# Mutating a nanobody against a Streptomyces XRE regulator

A cysteine sits in a helix of our target, an XRE family transcriptional regulator from Streptomyces. In the starting model, a 119-residue nanobody rests two leucines against it and hydrogen bonds to its backbone through an arginine.

Target sequence: MELAQEVGERLRRLRQGCGLSLSELARRSGVGKGTLSELETGRRNPTLETLYALTTALEAPLSTVVGPAPVQGAAVHAVLTDRVQDAAAVSEVYRIRIQSGAVQRSAAHVPGTEEHLLVFSGTARVGPASAPFEVSPGGHARWAADVPHQYEAVGRDVEGLLVVRYPVE

Starting nanobody: EVQLVESGGGLVQAGGSLRLSCAASGFEVEFLSMYWYRQAPGKQRVVVASINMDGIISYSNSVKGRFTISRDNAKNTVYLQMNSLKPEDTAVYYCARGLGLSRSRPDHWGQGTQVTVSS

All structures and binding effects described here are computed, not measured. Numbering runs sequentially along each chain rather than following an antibody scheme. Every mutation is in the binder, whose binding loops are CDR1, CDR2 and CDR3.

## Round 1: L99H

L99 in CDR3 rests against target C18 and E59. What is your verdict on histidine here?

Prediction: Unfavourable; modelled binding goes down.

The variant has no reliable pose, so contacts cannot explain the drop. A polar ring may be a poor substitute for greasy leucine.

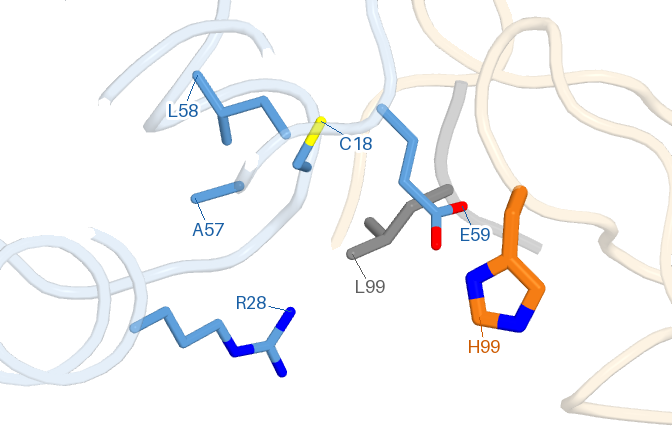
L99H near target C18, L58 and E59, with the old side chain gray, the new one orange and target residues blue. Throughout, dashed lines are the polar contacts of just the one model drawn; only those that persist from model to model count as bonds in the text.

## Round 2: E30Y

E30 in CDR1 only grazes target R13. Does E30Y retain, exceed or fall short of the starting design's binding?

Prediction: It is expected to fall short.

No trustworthy pose emerges. Glutamate may offer a longer-range attraction to the arginine that neutral tyrosine lacks.

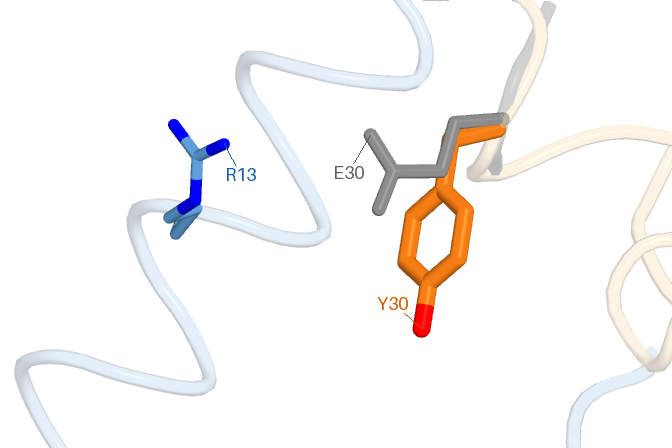
E30Y beside target R13.

## Round 3: F31E

F31 in CDR1 lies against target R13, L14 and G17. A colleague thinks F31E weakens binding. Is that true?

Prediction: Yes, computed binding is weaker.

The model cannot place this variant with confidence, leaving the cause open.

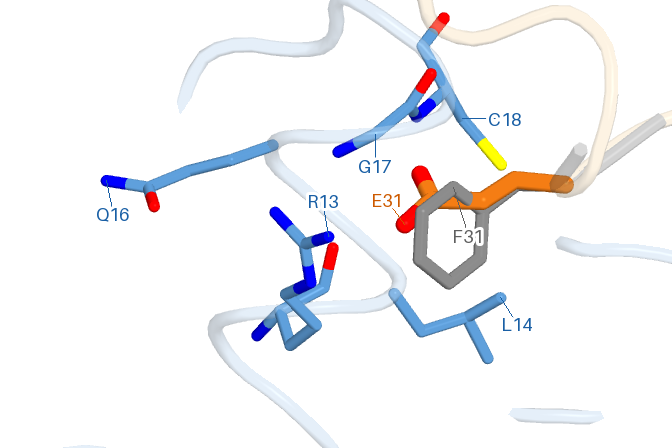
F31E laid onto the earlier design's pose, near target R13, L14 and G17.

## Round 4: R103F

R103 in CDR3 leans on target E169. Following R103F, how does binding compare?

Prediction: The variant is expected to bind worse.

With no dependable pose, there are no new contacts to explain why.

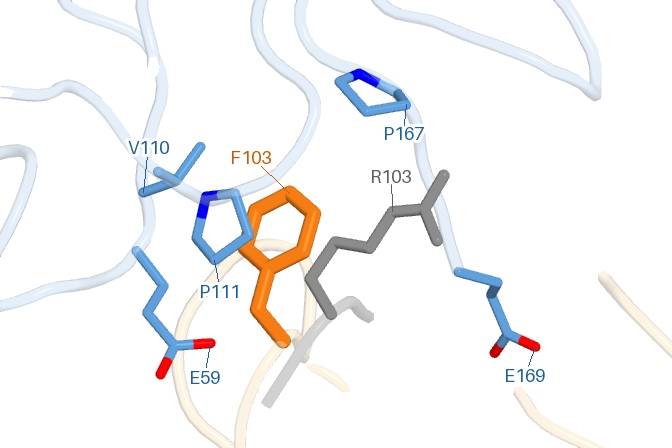
R103F near target P111, P167 and E169.

## Round 5: D54Y and G100K

D54 in CDR2 forms a salt bridge with target R83 and a backbone hydrogen bond to Q85. G100 in CDR3 bonds backbone to backbone with target L58. What verdict would you give the pair?

Prediction: Unfavourable; computed binding drops, and the starting nanobody remains the working design.

The pose is uncertain, and neither mutation can be blamed individually.

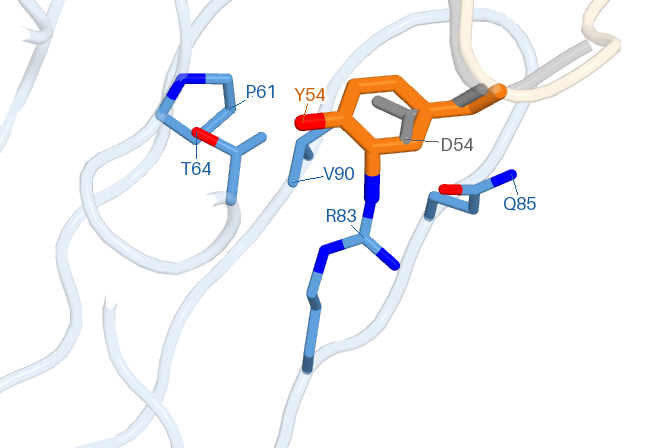
D54Y near target P61, R83 and Q85.

## Round 6: D54F

This time D54, the partner of target R83 and Q85, changes alone. Does D54F match, exceed or fall short of the working design?

Prediction: It exceeds it in modelled binding, and D54F is carried forward.

The salt bridge goes, but the backbone bond stays and the ring nestles among target P61, T64, R83, Q85 and V90. Binder M53 also reaches target T64, and binder L101 reaches target V90. Covering this partly nonpolar patch is probably worth more than the charge pair.

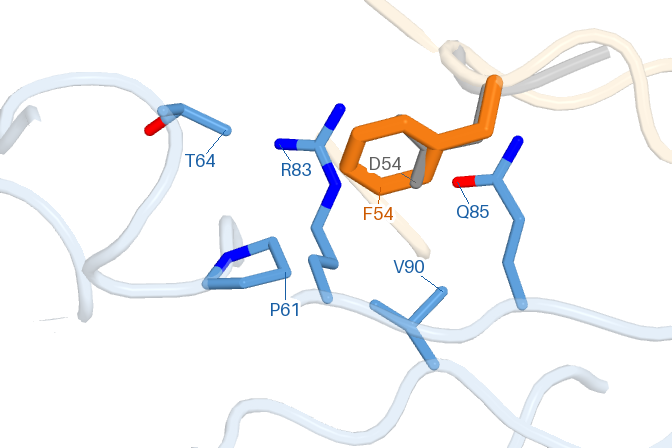
D54F among target P61, T64, R83, Q85 and V90.

## Round 7: E28N and S50R

E28 in CDR1 forms a salt bridge with target R13 and meets G17 through packing and a backbone hydrogen bond. S50 in CDR2 hardly reaches target E169. Is a colleague justified in expecting poorer binding?

Prediction: No, computed binding is stronger, and both mutations join the working design.

N28 loses the salt bridge but keeps its hold on target G17, while R50 settles against target E169. A positive charge near that glutamate may help, though this round cannot divide the credit.

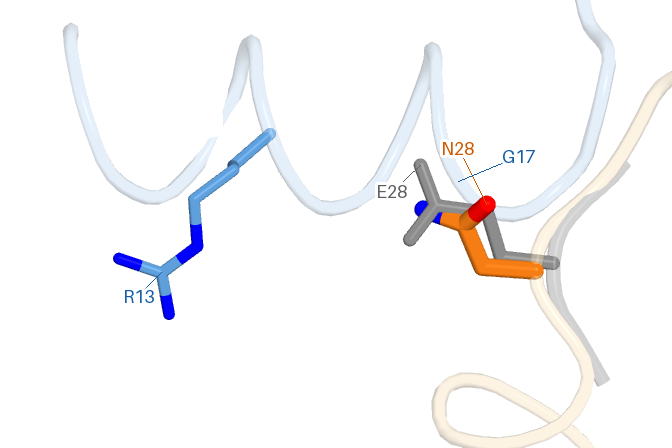
E28N beside target R13 and G17.

## Round 8: R50S and L101F

Binder R50 touches target E169. L101 in CDR3 bonds backbone to backbone with target E59 and contacts P61, V90, Y166 and V168. Following both mutations, how does the binder compare?

Prediction: It is expected to bind worse than the working design.

S50 makes no lasting contact. F101 gains packing against target E59 and A60 but loses V90 and the backbone bond, and binder R103 leaves target V168. Either mutation could be responsible.

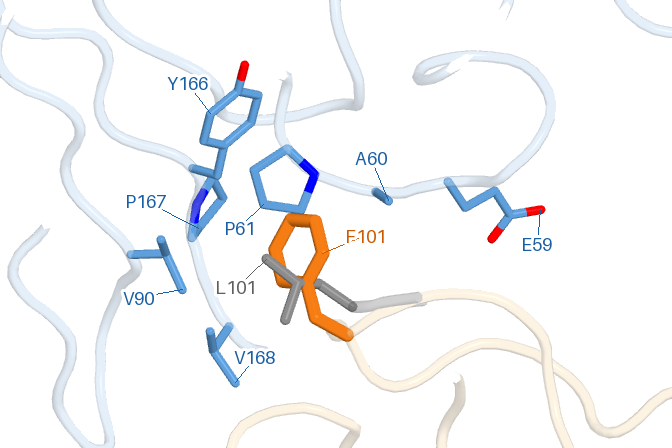
L101F near target E59, A60, P61 and Y166.

## Round 9: L101F

Now R50 stays, and only L101 changes in its niche of target P61, V90, Y166 and V168. What is your verdict?

Prediction: Unfavourable; modelled binding declines.

F101 keeps all of leucine's partners, including the backbone bond to target E59, though binder R103 again loses target V168. The larger, flatter ring may disturb the loop's fit.

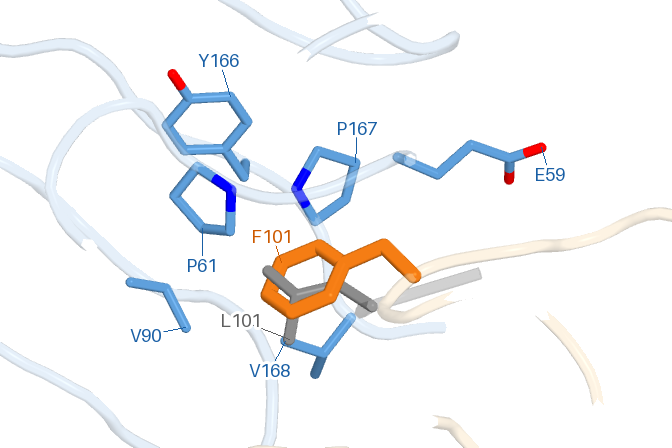
L101F among target P61, V90, Y166 and V168.

## Round 10: L99F

Binder L99 now touches target C18, L58 and E59. Does L99F retain, exceed or fall short of the working design's binding?

Prediction: It falls far short in the model.

F99 adds target L20 and R28, and binder S104 gains a hydrogen bond to target E59. However, binder R50 loses target E169, and binder L101 and R103 lose target V168. The bulk seems to shift the nanobody away from the target's C-terminal end.

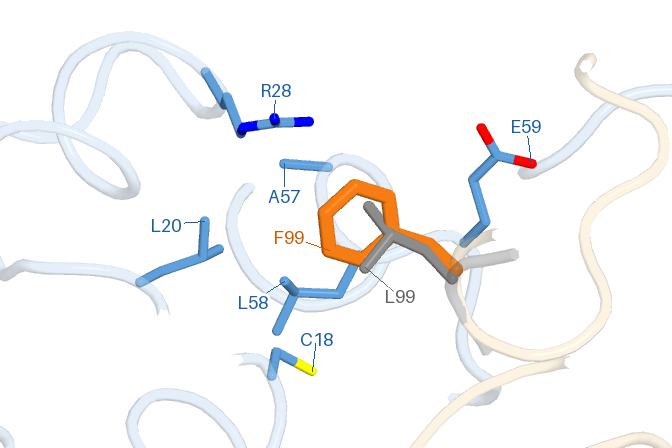
L99F near target C18, L20, R28 and L58.

## Round 11: F31D

Binder F31 covers target L14 and G17. A colleague suspects that aspartate binds more poorly. Do you agree?

Prediction: No, computed binding is comparable. The working design keeps F31.

D31 touches only target G17, and binder R103 loses target V168. The ring appears dispensable in this design; the contacts do not explain why glutamate fares worse in the starting one.

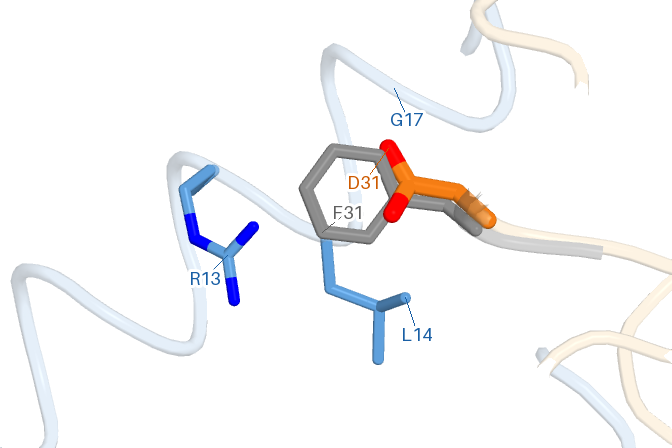
F31D near target R13, L14 and G17.

## Round 12: Y35N and L101I

Y35 in CDR1 has no consistent target contact, while binder L101 sits against target P61, V90, Y166 and V168. After both mutations, how does binding compare?

Prediction: Modelled binding is worse than the working design's.

I101 keeps the backbone bond to target E59 but loses V90. Binder R50 and L99 lose target E169 and C18, respectively. Isoleucine's branching may fit poorly, or Y35 may support the loops; the effects cannot be separated.

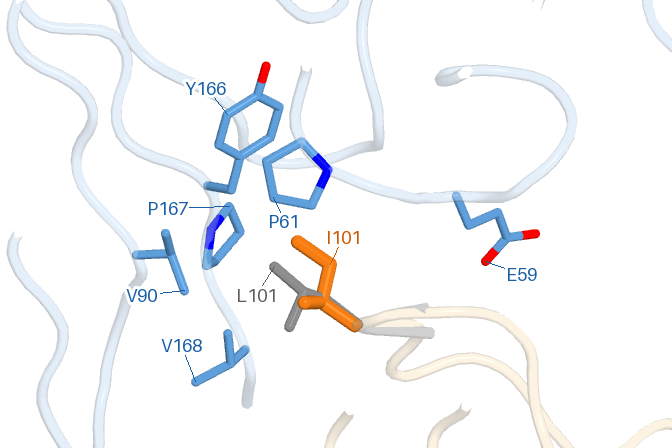
L101I near target P61, V90 and Y166.

## Round 13: G26T

G26 in CDR1 just brushes target G19. What verdict does threonine earn?

Prediction: Neutral; computed binding is flat, and G26 stays.

T26 only skims target Q16 and G19, probably too peripheral a contact to matter.

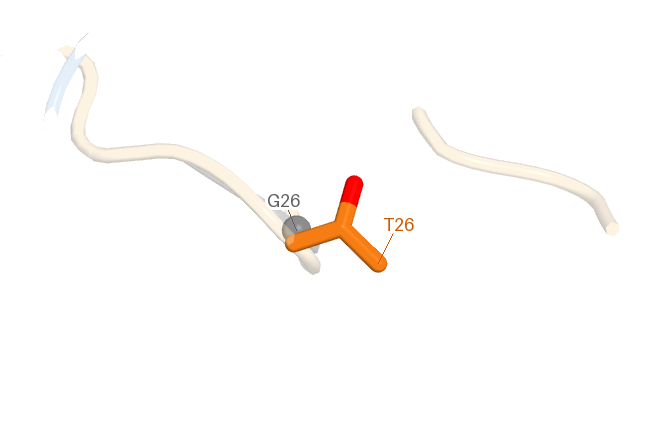
G26T, with no target residue close enough to draw.

## Round 14: N28G and G100S

Binder N28 touches target G17 and bonds to its backbone, while binder G100 bonds to that of target L58. Does the double mutant match, exceed or fall short of the working design?

Prediction: Its expected binding falls short.

Both bonds survive, but G28 no longer packs against target G17. S100 meets target A60, binder L99 loses target C18, and binder L101 trades target V90 and V168 for E59. Serine may nudge CDR3 aside, although N28G could also contribute.

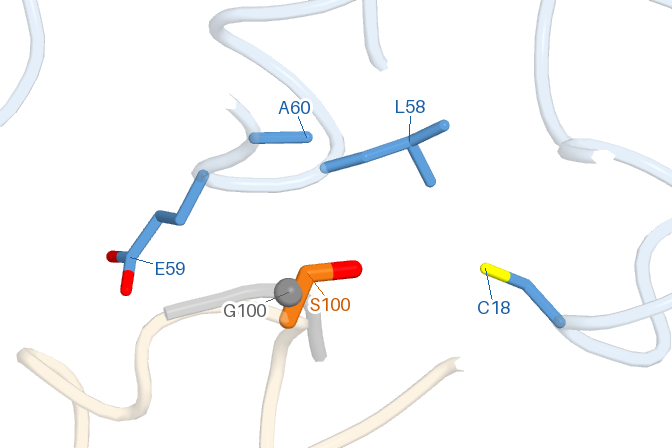
G100S near target C18, L58 and A60.

## Round 15: R103Y

Binder R103 now hydrogen bonds to the backbone of target P111 and lies along P167, V168 and E169. A colleague expects tyrosine to weaken binding. What is your opinion?

Prediction: Modelled binding is stronger instead, and R103Y enters the working design.

Y103 contacts target E59, V110, P111 and P167, hydrogen bonding to the P167 backbone and, through its own backbone, to E59. Binder S104 also bonds to target E59, while binder F54 loses its bond to target Q85. Tyrosine plausibly suits this spot by offering a ring for the prolines and a hydroxyl for the backbone.

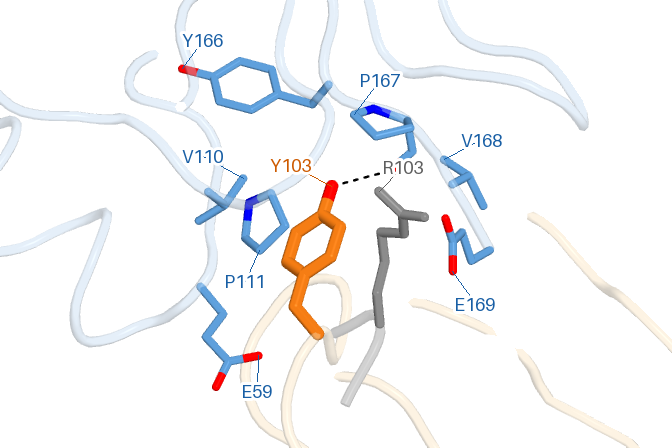
R103Y among target E59, V110, P111 and P167.

## Round 16: G100L

Binder G100 pairs its backbone with that of target L58. Following G100L, how does the binder compare with the working design?

Prediction: It is expected to bind far worse.

L100 touches target L14 and A60, but the backbone bond disappears. Binder M53 loses target A60, and binder L99 loses target C18. The side chain probably props apart backbones that glycine lets meet.

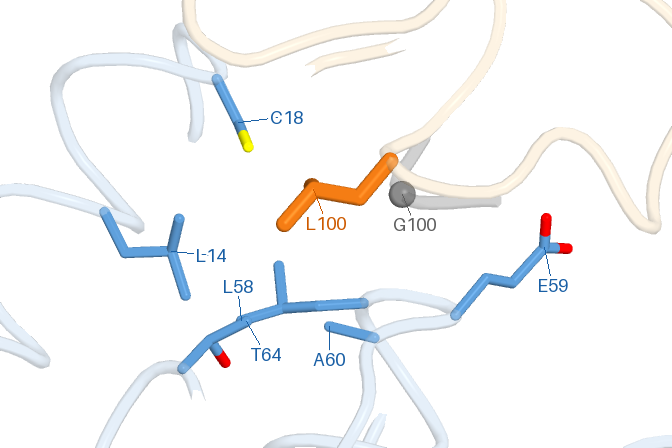
G100L near target L14, L58 and A60.

## Round 17: L99F

With Y103 in place, binder L99 rests on target C18 and L58. What is your verdict on phenylalanine in this setting?

Prediction: Unfavourable; computed binding goes down.

F99 gains target L20, R28 and E59 but leaves C18, while binder F54 regains its bond to target Q85. The ring again seems too bulky for leucine's place.

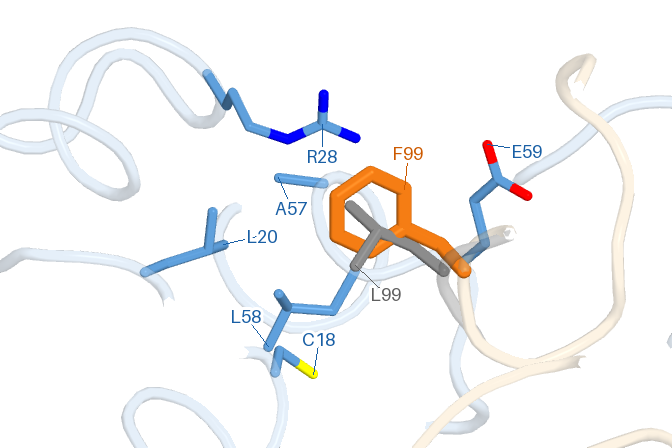
L99F beside target C18, L20, R28 and E59.

## The design with E28N, S50R, D54F and R103Y

The best design carries these four mutations. Its predicted binding is far better than the starting nanobody's, with moderate confidence in the modelled interface.

Final sequence: EVQLVESGGGLVQAGGSLRLSCAASGFNVEFLSMYWYRQAPGKQRVVVARINMFGIISYSNSVKGRFTISRDNAKNTVYLQMNSLKPEDTAVYYCARGLGLSYSRPDHWGQGTQVTVSS

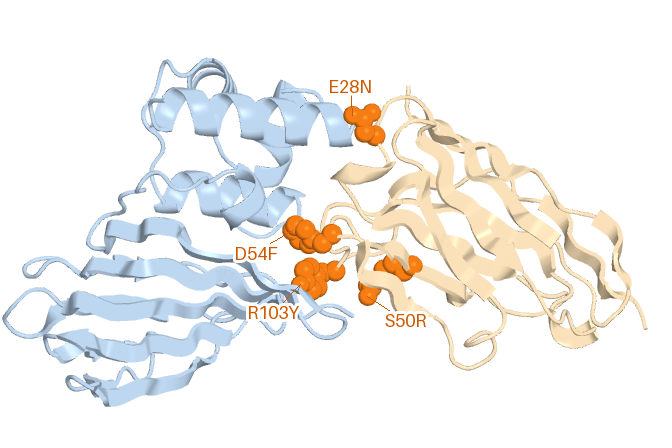
The final complex, with the target pale blue, the binder pale orange and side chains that differ from the start as orange spheres.

## What this target wants from a binder

The predictions favour a CDR3 that hydrogen bonds closely along target L58 and E59. That means glycine at binder position 100, leucines at 99 and 101, and tyrosine at 103 reaching target P111 and P167, with binder S104 also engaging target E59.

In CDR2, they favour phenylalanine at 54 over the patch around target P61 and V90, flanked by the binder's nonpolar M53 and I56. CDR1 lies along target G17 and C18. Binder N28 and R50 are supported only as a pair, and R50 has no steady contact in the final model.

The models argue against rings at binder positions 99 and 101, bulk at 100 and tyrosine at 30. In the middle of CDR3, a larger side chain can touch more of the target and still lower predicted binding.